Substitutions in a minibinder against a SnoaL-like domain-containing protein

The target was a SnoaL-like domain-containing protein from Massarineae.

Target sequence: MEKKESARLRTARAWIDVFTTLDPSPLHAILSPTYQQTYGPNTLASIGIGPYDKAGFIAYVSNLSNRMTSFIVTVDEIIDSESSNAVCAWTNTDARFRKEVTDGETWEYRGQSLLMFWFDGEGRIERCMEVVDSKKTLDELLPLFAKAKVNWEGVGE

Starting binder sequence: GKKFRLRDLSPEEWAVVLRYAAFLYKAYKERAERNGKSDAEADAQFLQDDPEAYAAYIYYVLRKNQ

Predicted structure:
């Protein structure tokens, strides 16, 4: 008996797998021209995390590699909804930073996210919403991102 | 021109913006110290690299101290 995944599931997994290498190349084919990436909870919008259109999201992912070696997303649960033409994934994230930005420290961050994907009529992702753990993001990840950004800007000085 | 856009944020939105700006400021100070640079040079670098975040941080300091 052969297990079969829907095209929706395969496409959602392809989106998720991009974060292992932070190479956005696969996104060109799997994202709708009208793609929108948003983040929740609402309080995170105020710090400029999204929304992104297709080009903006591809640029965002590419830019992460300046500070990070990976932002691995591991799927704990995934639900394929044929009736809604949607996929929902409960995930864990593991942020790994480049040595150039950690200032000799050991940085570790693990988080959780709920991902919602909606698909267009051609099977491409037209919208993604990522809902994150806002407390852990603001208390733990945000200071690391800020320090990494500033340190990366200073590389080569 | 007033900084009208900054004044349109809700208190919750302001709290998040100010936390991030404060993290950035701390990072610029630490980088300057590692490189033998002054506090004034750290401020100049922050303003040069991220003027909106610098303005938000200065607004926070002025509000907190007034």
């Amino acid at each position: 008996m052969e297990k079969k995944e829907s095209a929706r599931l395969r496409t959602a997994r392809a989106w998720i797998d991009v974060f292992t290498t932070l190479d956005p190349s696969p996104l060109h084919a799997i994202l709708s021209p009208t793609y929108q990436q948003t983040y929740g909870p609402n309080t995170l919008a105020s710090i400029g995390i999204g929304p992104y259109d297709k080009a903006g999201f591809i640029a965002y992912v590419s830019n992460l590699s300046n500070r990070m070696t990976s932002f691995i997303v591991t799927v704990d649960e995934i639900i394929d909804s044929e009736s809604s033409n949607a996929v929902c994934a409960w995930t864990n994230t593991d942020a790994r930073f480049r040595k150039e930005v950690t200032d000799g420290e050991t940085w570790e961050y693990r988080g959780q996210s709920l991902l919602m994907f909606w698909f267009d009529g051609e099977g491409r992702i037209e919208r993604c919403m990522e809902v994150v753990d806002s407390k852990k993001t603001l208390d733990e990840l945000l200071p690391l991102f800020a320090k990494a950004k500033v340190n990366w800007e200073g590389v080569g000085e | 021109g007033k900084k009208f856009r900054l004044r349109d944020l809700s208190p919750e939105e302001w709290a998040v913006v100010l936390r991030y700006a404060a993290f950035l400021y701390k990072a610029y100070k630490e980088r300057a110290e590692r490189n033998g640079k002054s506090d004034a040079e750290a401020d100049a670098q922050f303003l040069q690299d991220d003027p909106e975040a610098y303005a938000a941080y200065i607004y926070y300091v002025l509000r907190k101290n007034q």

All structures and binding effects described here were predicted by computation, and none was measured experimentally.

Step 1 made the substitution R19K in the binder's first helix, where R19 lay against target L138, hydrogen-bonded to its backbone and formed a salt bridge with D139. The change seemed to leave predicted affinity about where it was, and the starting design remained the parent. K19 lost the hydrogen bond but kept the packing and the salt bridge, which probably made it an adequate replacement.

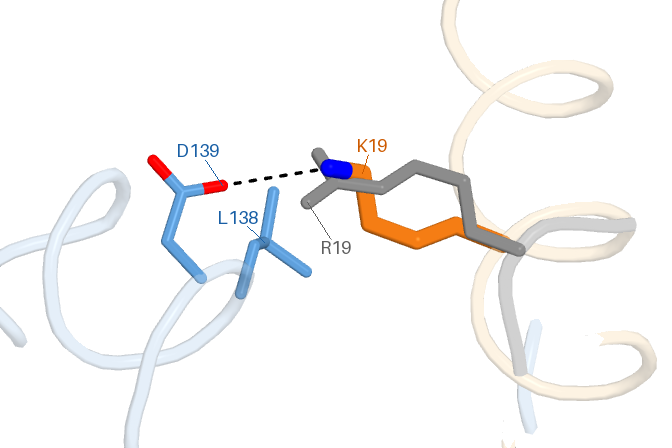
R19K beside target L138 and D139, with the old side chain in gray, the new one in orange and target residues in blue. In every panel, a dashed line is a polar contact in that particular model; only those that persist from model to model count as bonds in the text.

Step 2 introduced F23Y one turn further along, where the phenylalanine rested on target L142 and P143. The variant was predicted to bind better and became the parent. Y23 preserved both contacts and added a hydrogen bond to the backbone of target L138. Its hydroxyl apparently supplied a polar anchor without disturbing the ring's hydrophobic packing.

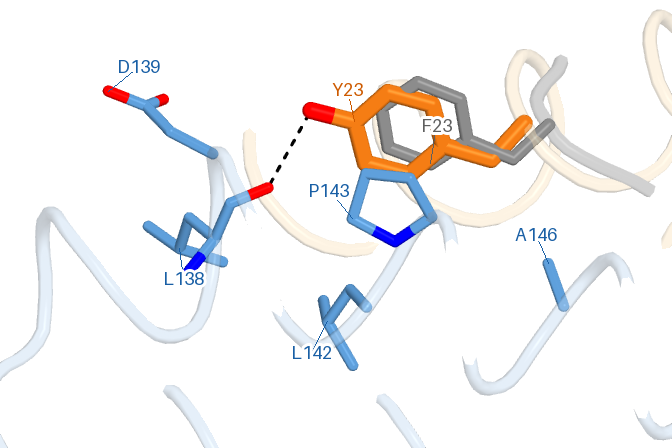
F23Y with target L138, D139, L142, P143 and A146.

Step 3 combined E13Q, V16P and Y23S. E13 had touched target T43 and S46, V16 had met I47 and L138, and Y23 had engaged L138, L142 and P143. With these introduced, modelled affinity fell, and the parent was kept. Q13 made a backbone hydrogen bond with target S46, but P16 retained only L138, S23 retained only P143, and binder Y20 lost I47. Proline may have strained the helix, and serine was probably too small to replace the ring.

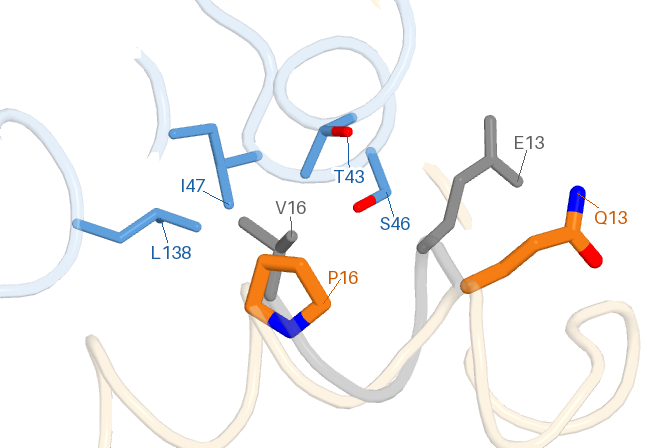
V16P and E13Q with target T43, S46, I47 and L138.

Step 4 paired E13Q, facing target T43 and S46, with F4L, at a loop position lacking a persistent target contact. The computed verdict was stabilizing for binding, and both substitutions were carried forward. Q13 kept its packing and added the backbone hydrogen bond with S46, while binder L4 reached target A45 and binder L9 reached S46. A closer fit along this target helix was the likely cause, although neither substitution was tested alone.

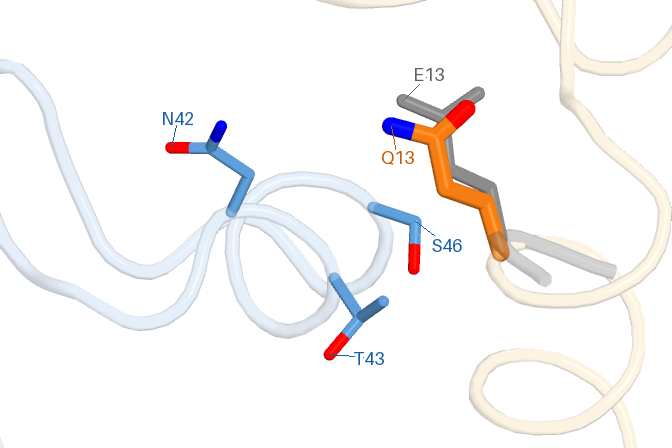
E13Q with target N42, T43 and S46.

Step 5 introduced Y20R, A27M and R31Y. Y20 had covered target I47, L142 and A146, and A27 had sat against K147 and V150. R31 had touched target V150 and G154, hydrogen-bonded to the V150 backbone and paired with E157. For this variant, predicted affinity declined sharply, and it was discarded. No reliable binding pose emerged. A charge on a hydrophobic patch or crowding at position 27 could have contributed.

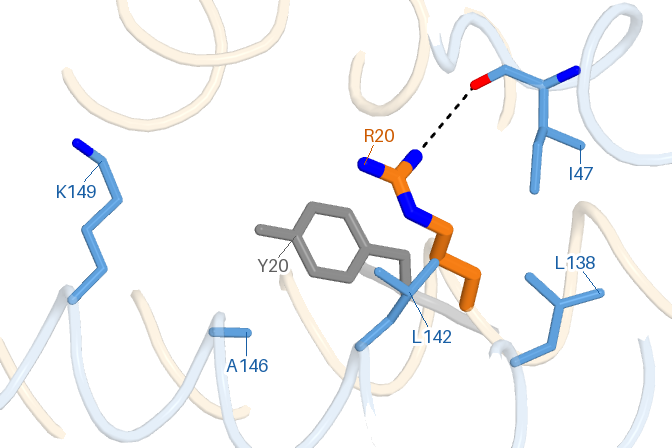
Y20R with target I47, L138, L142, A146 and K149.

Step 6 combined R31Y, at the arginine engaging target V150, G154 and E157, with D49F in the second helix, where D49 lay against the similarly charged target E153. The pair appeared to leave predicted affinity far lower, and the parent stood. The binder could not be placed with confidence. Losing the arginine's polar contacts may have outweighed any relief of charge repulsion.

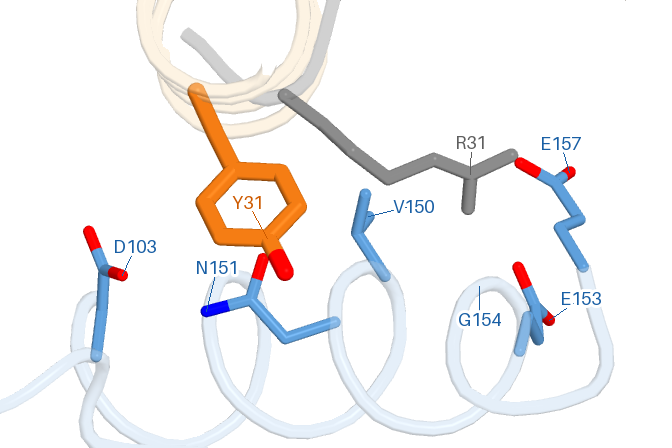
R31Y, laid onto the parent's pose, with target D103, V150, N151, E153, G154 and E157.

Step 7 made R5K, R31Y and Q45R. Of the original residues, only R31 had consistently contacted the target, at V150, G154 and E157. The variant was predicted to bind much like the parent and was not adopted. Y31 lay against target V150, N151 and G154 and hydrogen-bonded to E157 and the G154 backbone. R45 bonded to the target V150 backbone and formed a salt bridge with E153, while K5 stayed uninvolved and binder D50 came near the like charge of E153. The new arginine plausibly compensated for the one removed.

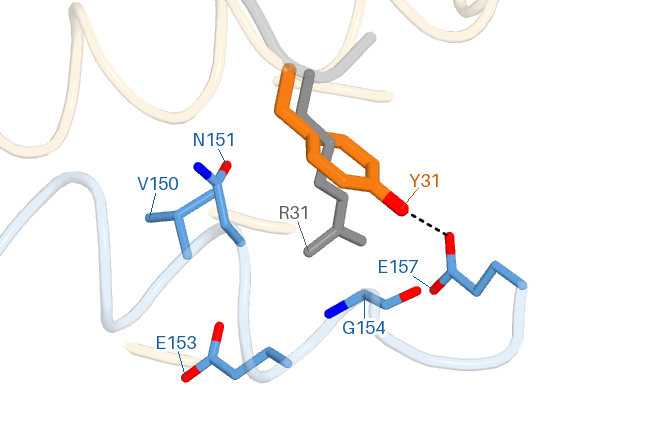
R31Y with target V150, N151, E153, G154 and E157.

Step 8 introduced Y28M, E30D and R34Y. Y28 had touched target V150 and hydrogen-bonded to E153, E30 had paired with K147, and R34 had paired with D103 and hydrogen-bonded to N151. With these substitutions, computed affinity fell steeply, and the parent was retained. No dependable complex was obtained. The combination probably removed too many polar links at this end of the helix, but their individual importance was unresolved.

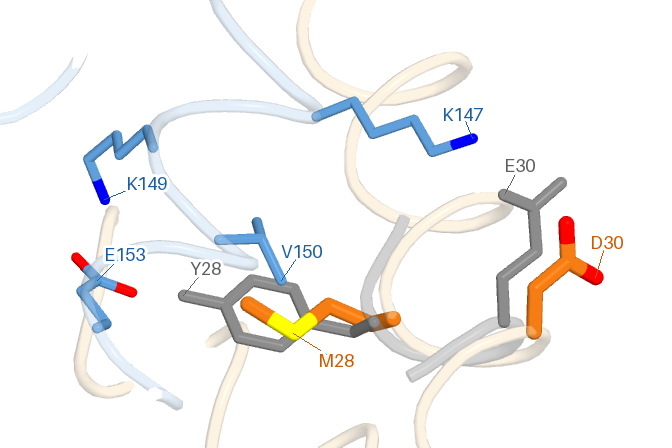
Y28M and E30D, laid onto the parent's pose, with target K147, K149, V150 and E153.

Step 9 tested A27V alone, at the alanine facing target K147 and V150. The change was predicted to be strongly destabilizing for binding and was rejected. The pose became uncertain, so no clash could be confirmed. The result suggested a tight space that admitted a methyl group but not branched valine, which is also less suited to helices.

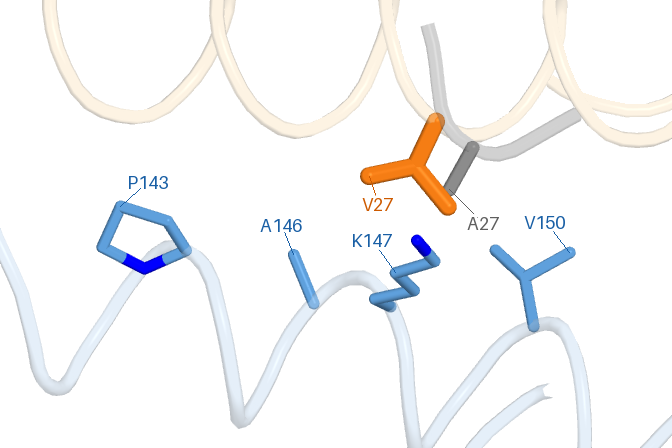
A27V with target P143, A146, K147 and V150.

Step 10 combined Y20R, L24I and K37P. Y20 had rested on target I47, L142 and A146, L24 had also met A146, and loop residue K37 had grazed E157. Expected affinity declined greatly for this variant, and it was set aside. No trustworthy pose was found. Arginine and branched isoleucine may have disrupted the nonpolar packing around target A146, although an effect of proline on the loop was also possible.

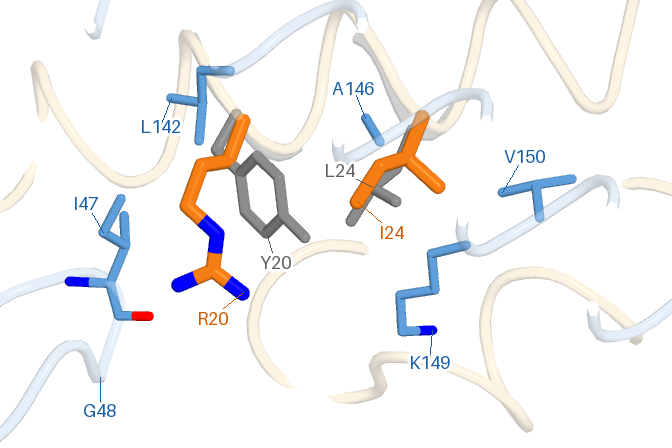
Y20R and L24I, laid onto the parent's pose, with target I47, G48, L142, A146, K149 and V150.

Step 11 made L18E, at a first-helix position with no lasting target contact. It seemed to leave modelled affinity essentially unchanged, and the parent was kept. E18 likewise stayed clear of the target, which probably explained why the charge was tolerated.

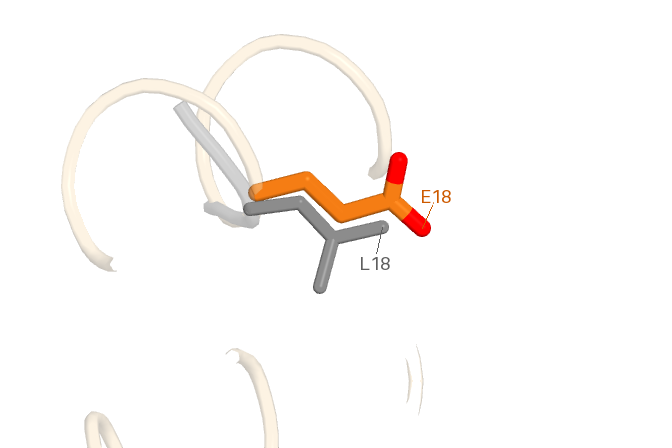
L18E, with no target residue near enough to be drawn.

Step 12 introduced E12V, Y20R and R31E. E12 had only brushed target T43, whereas Y20 had covered I47, L142 and A146, and R31 had engaged V150, G154 and E157. The variant was predicted to bind far worse and was dropped. Its placement was unresolved, but E31 would be expected to repel target E157. Y20R had again accompanied a large loss, consistent with a need for a hydrophobic ring there, though it had not been isolated.

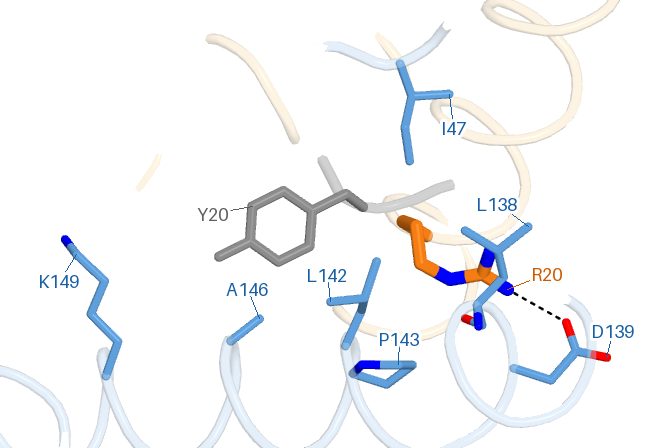
Y20R with target I47, L138, D139, L142, P143, A146 and K149.

Step 13 combined the reversion Q13E with R31Y and S38T. Q13 had engaged target T43 and S46, R31 had held V150, G154 and E157, and S38 had no regular partner. With these introduced, predicted affinity dropped far below that of the parent, which was retained. E13 kept only packing against target S46, and Y31 only packing against V150 and G154. Binder L4 lost target A45, and binder L9 and V17 lost S46. Both ends of the interface had apparently loosened together.

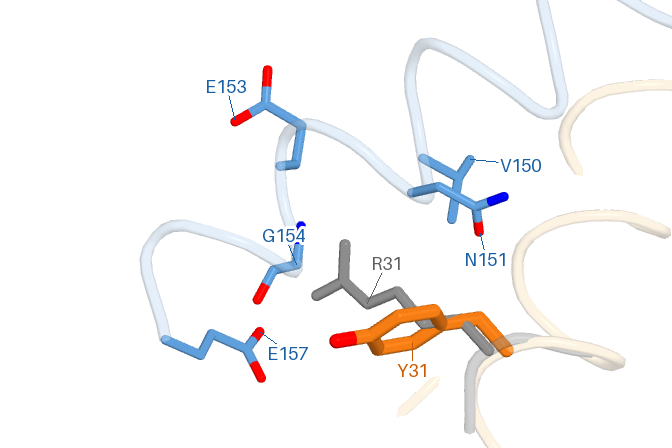
R31Y with target V150, N151, E153, G154 and E157.

Step 14 made R19W, Y23K and D49N. R19 had contacted target L138 and D139, Y23 had bonded to the L138 backbone while covering L142 and P143, and D49 had adjoined E153. The set was computed to be severely destabilizing for binding and was not kept. No credible pose remained to inspect. Loss of the Y23 ring was a plausible cause, as in step 3, but the other substitutions could not be excluded.

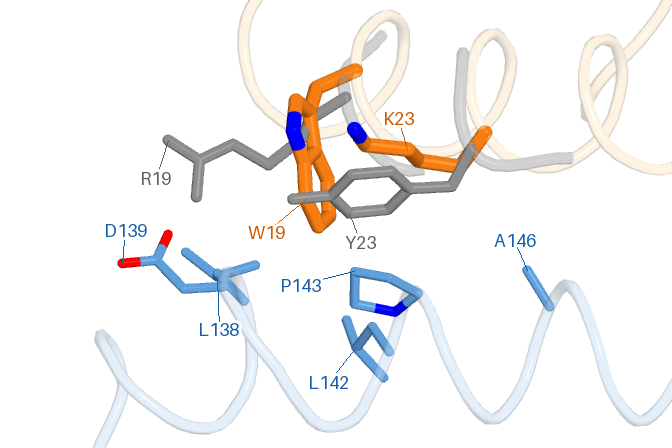
R19W and Y23K with target L138, D139, L142, P143 and A146.

Step 15 introduced K2I, R19Q and Q45R. K2 had scarcely reached target P51, R19 had touched L138 and paired with D139, and Q45 had no stable contact. For this variant, predicted affinity improved, and it became the parent. I2 settled against target I47 and L142, binder L4 moved from A45 to I47, and binder R5 formed a main-chain hydrogen bond with S46. R45 bonded to the backbone of target E153 and formed a salt bridge with E157. Q19 made only marginal contacts, and binder Q13 and Y20 lost packing against target S46 and I47, respectively. The hydrophobic loop contacts and the new charge pair probably outweighed these losses.

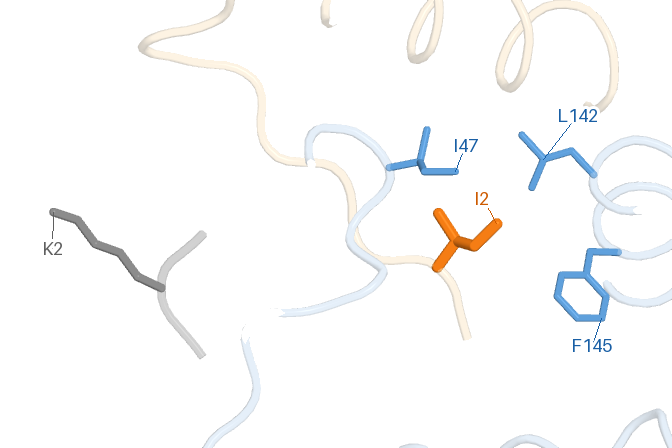
K2I, with the old binder laid onto the new pose, beside target I47, L142 and F145.

Step 16 combined V17A, R31Y and D49F. V17 had touched target S46, R31 had met V150 and G154 but no longer paired with E157, and D49 had remained against E153. The substitutions appeared to leave predicted affinity higher and were carried forward. Y31 kept the packing and hydrogen-bonded to target E157, F49 lay against E153 without charge repulsion, and A17 only skimmed S46. Binder I2 gained target I49, and binder V16 exchanged I47 for T43. The contrast with step 6 suggested that R45 had made R31 dispensable, although V17A and the other intervening changes might also have mattered.

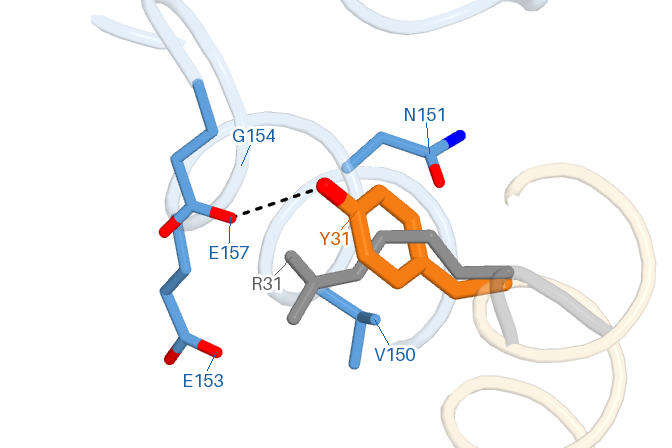
R31Y with target V150, N151, E153, G154 and E157.

Step 17 paired Y28F with E30G. Y28 had rested on target V150 and hydrogen-bonded to E153, while E30 had only lightly touched K147. The variant was predicted to bind much worse, and the parent was kept. Its binding geometry could not be established. Phenylalanine lacks the hydrogen-bonding hydroxyl and glycine tends to weaken helices, so either could have been responsible.

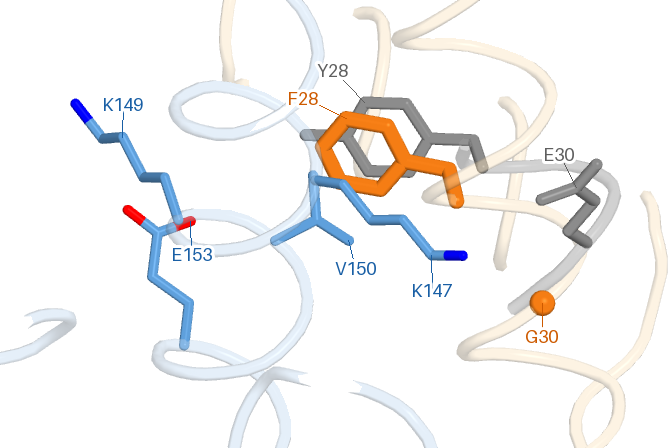
Y28F and E30G with target K147, K149, V150 and E153.

The best design overall came from step 16 and carried K2I, F4L, E13Q, V17A, R19Q, F23Y, R31Y, Q45R and D49F. Its interface was modelled with confidence, and it was predicted to bind far better than the starting design.

Final binder sequence: GIKLRLRDLSPEQWAVALQYAAYLYKAYKEYAERNGKSDAEADARFLQFDPEAYAAYIYYVLRKNQ

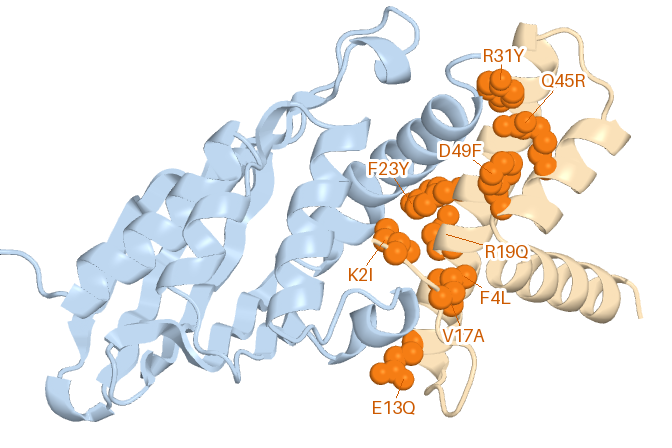
The final complex, with the target in pale blue, the binder in pale orange and side chains that differ from the start as orange spheres.

Taken together, the predictions favored a binder helix presenting a largely nonpolar face to target L138, L142, P143, A146 and V150. That face comprised aliphatic V16 and L24, aromatic Y20, a small alanine at 27 and a tyrosine at 23 whose hydroxyl could reach the target backbone. At one end, the favored designs placed aliphatic residues at binder positions 2 and 4 against target I47, and a neutral glutamine at 13 beside T43 and S46. At the other, they met acidic target E153 and E157 with hydrogen-bonding tyrosines at 28 and 31, arginine at 45 and uncharged phenylalanine at 49, while binder R34 and D50 kept salt bridges with target D103 and K149.

The predictions argued most directly against valine at binder position 27. On the less certain evidence of combined substitutions, they also disfavored replacing the rings at 20 and 23 with charged or small residues, placing proline or glycine within the first helix, giving up the Y28 hydroxyl, and removing R31 without an arginine at 45.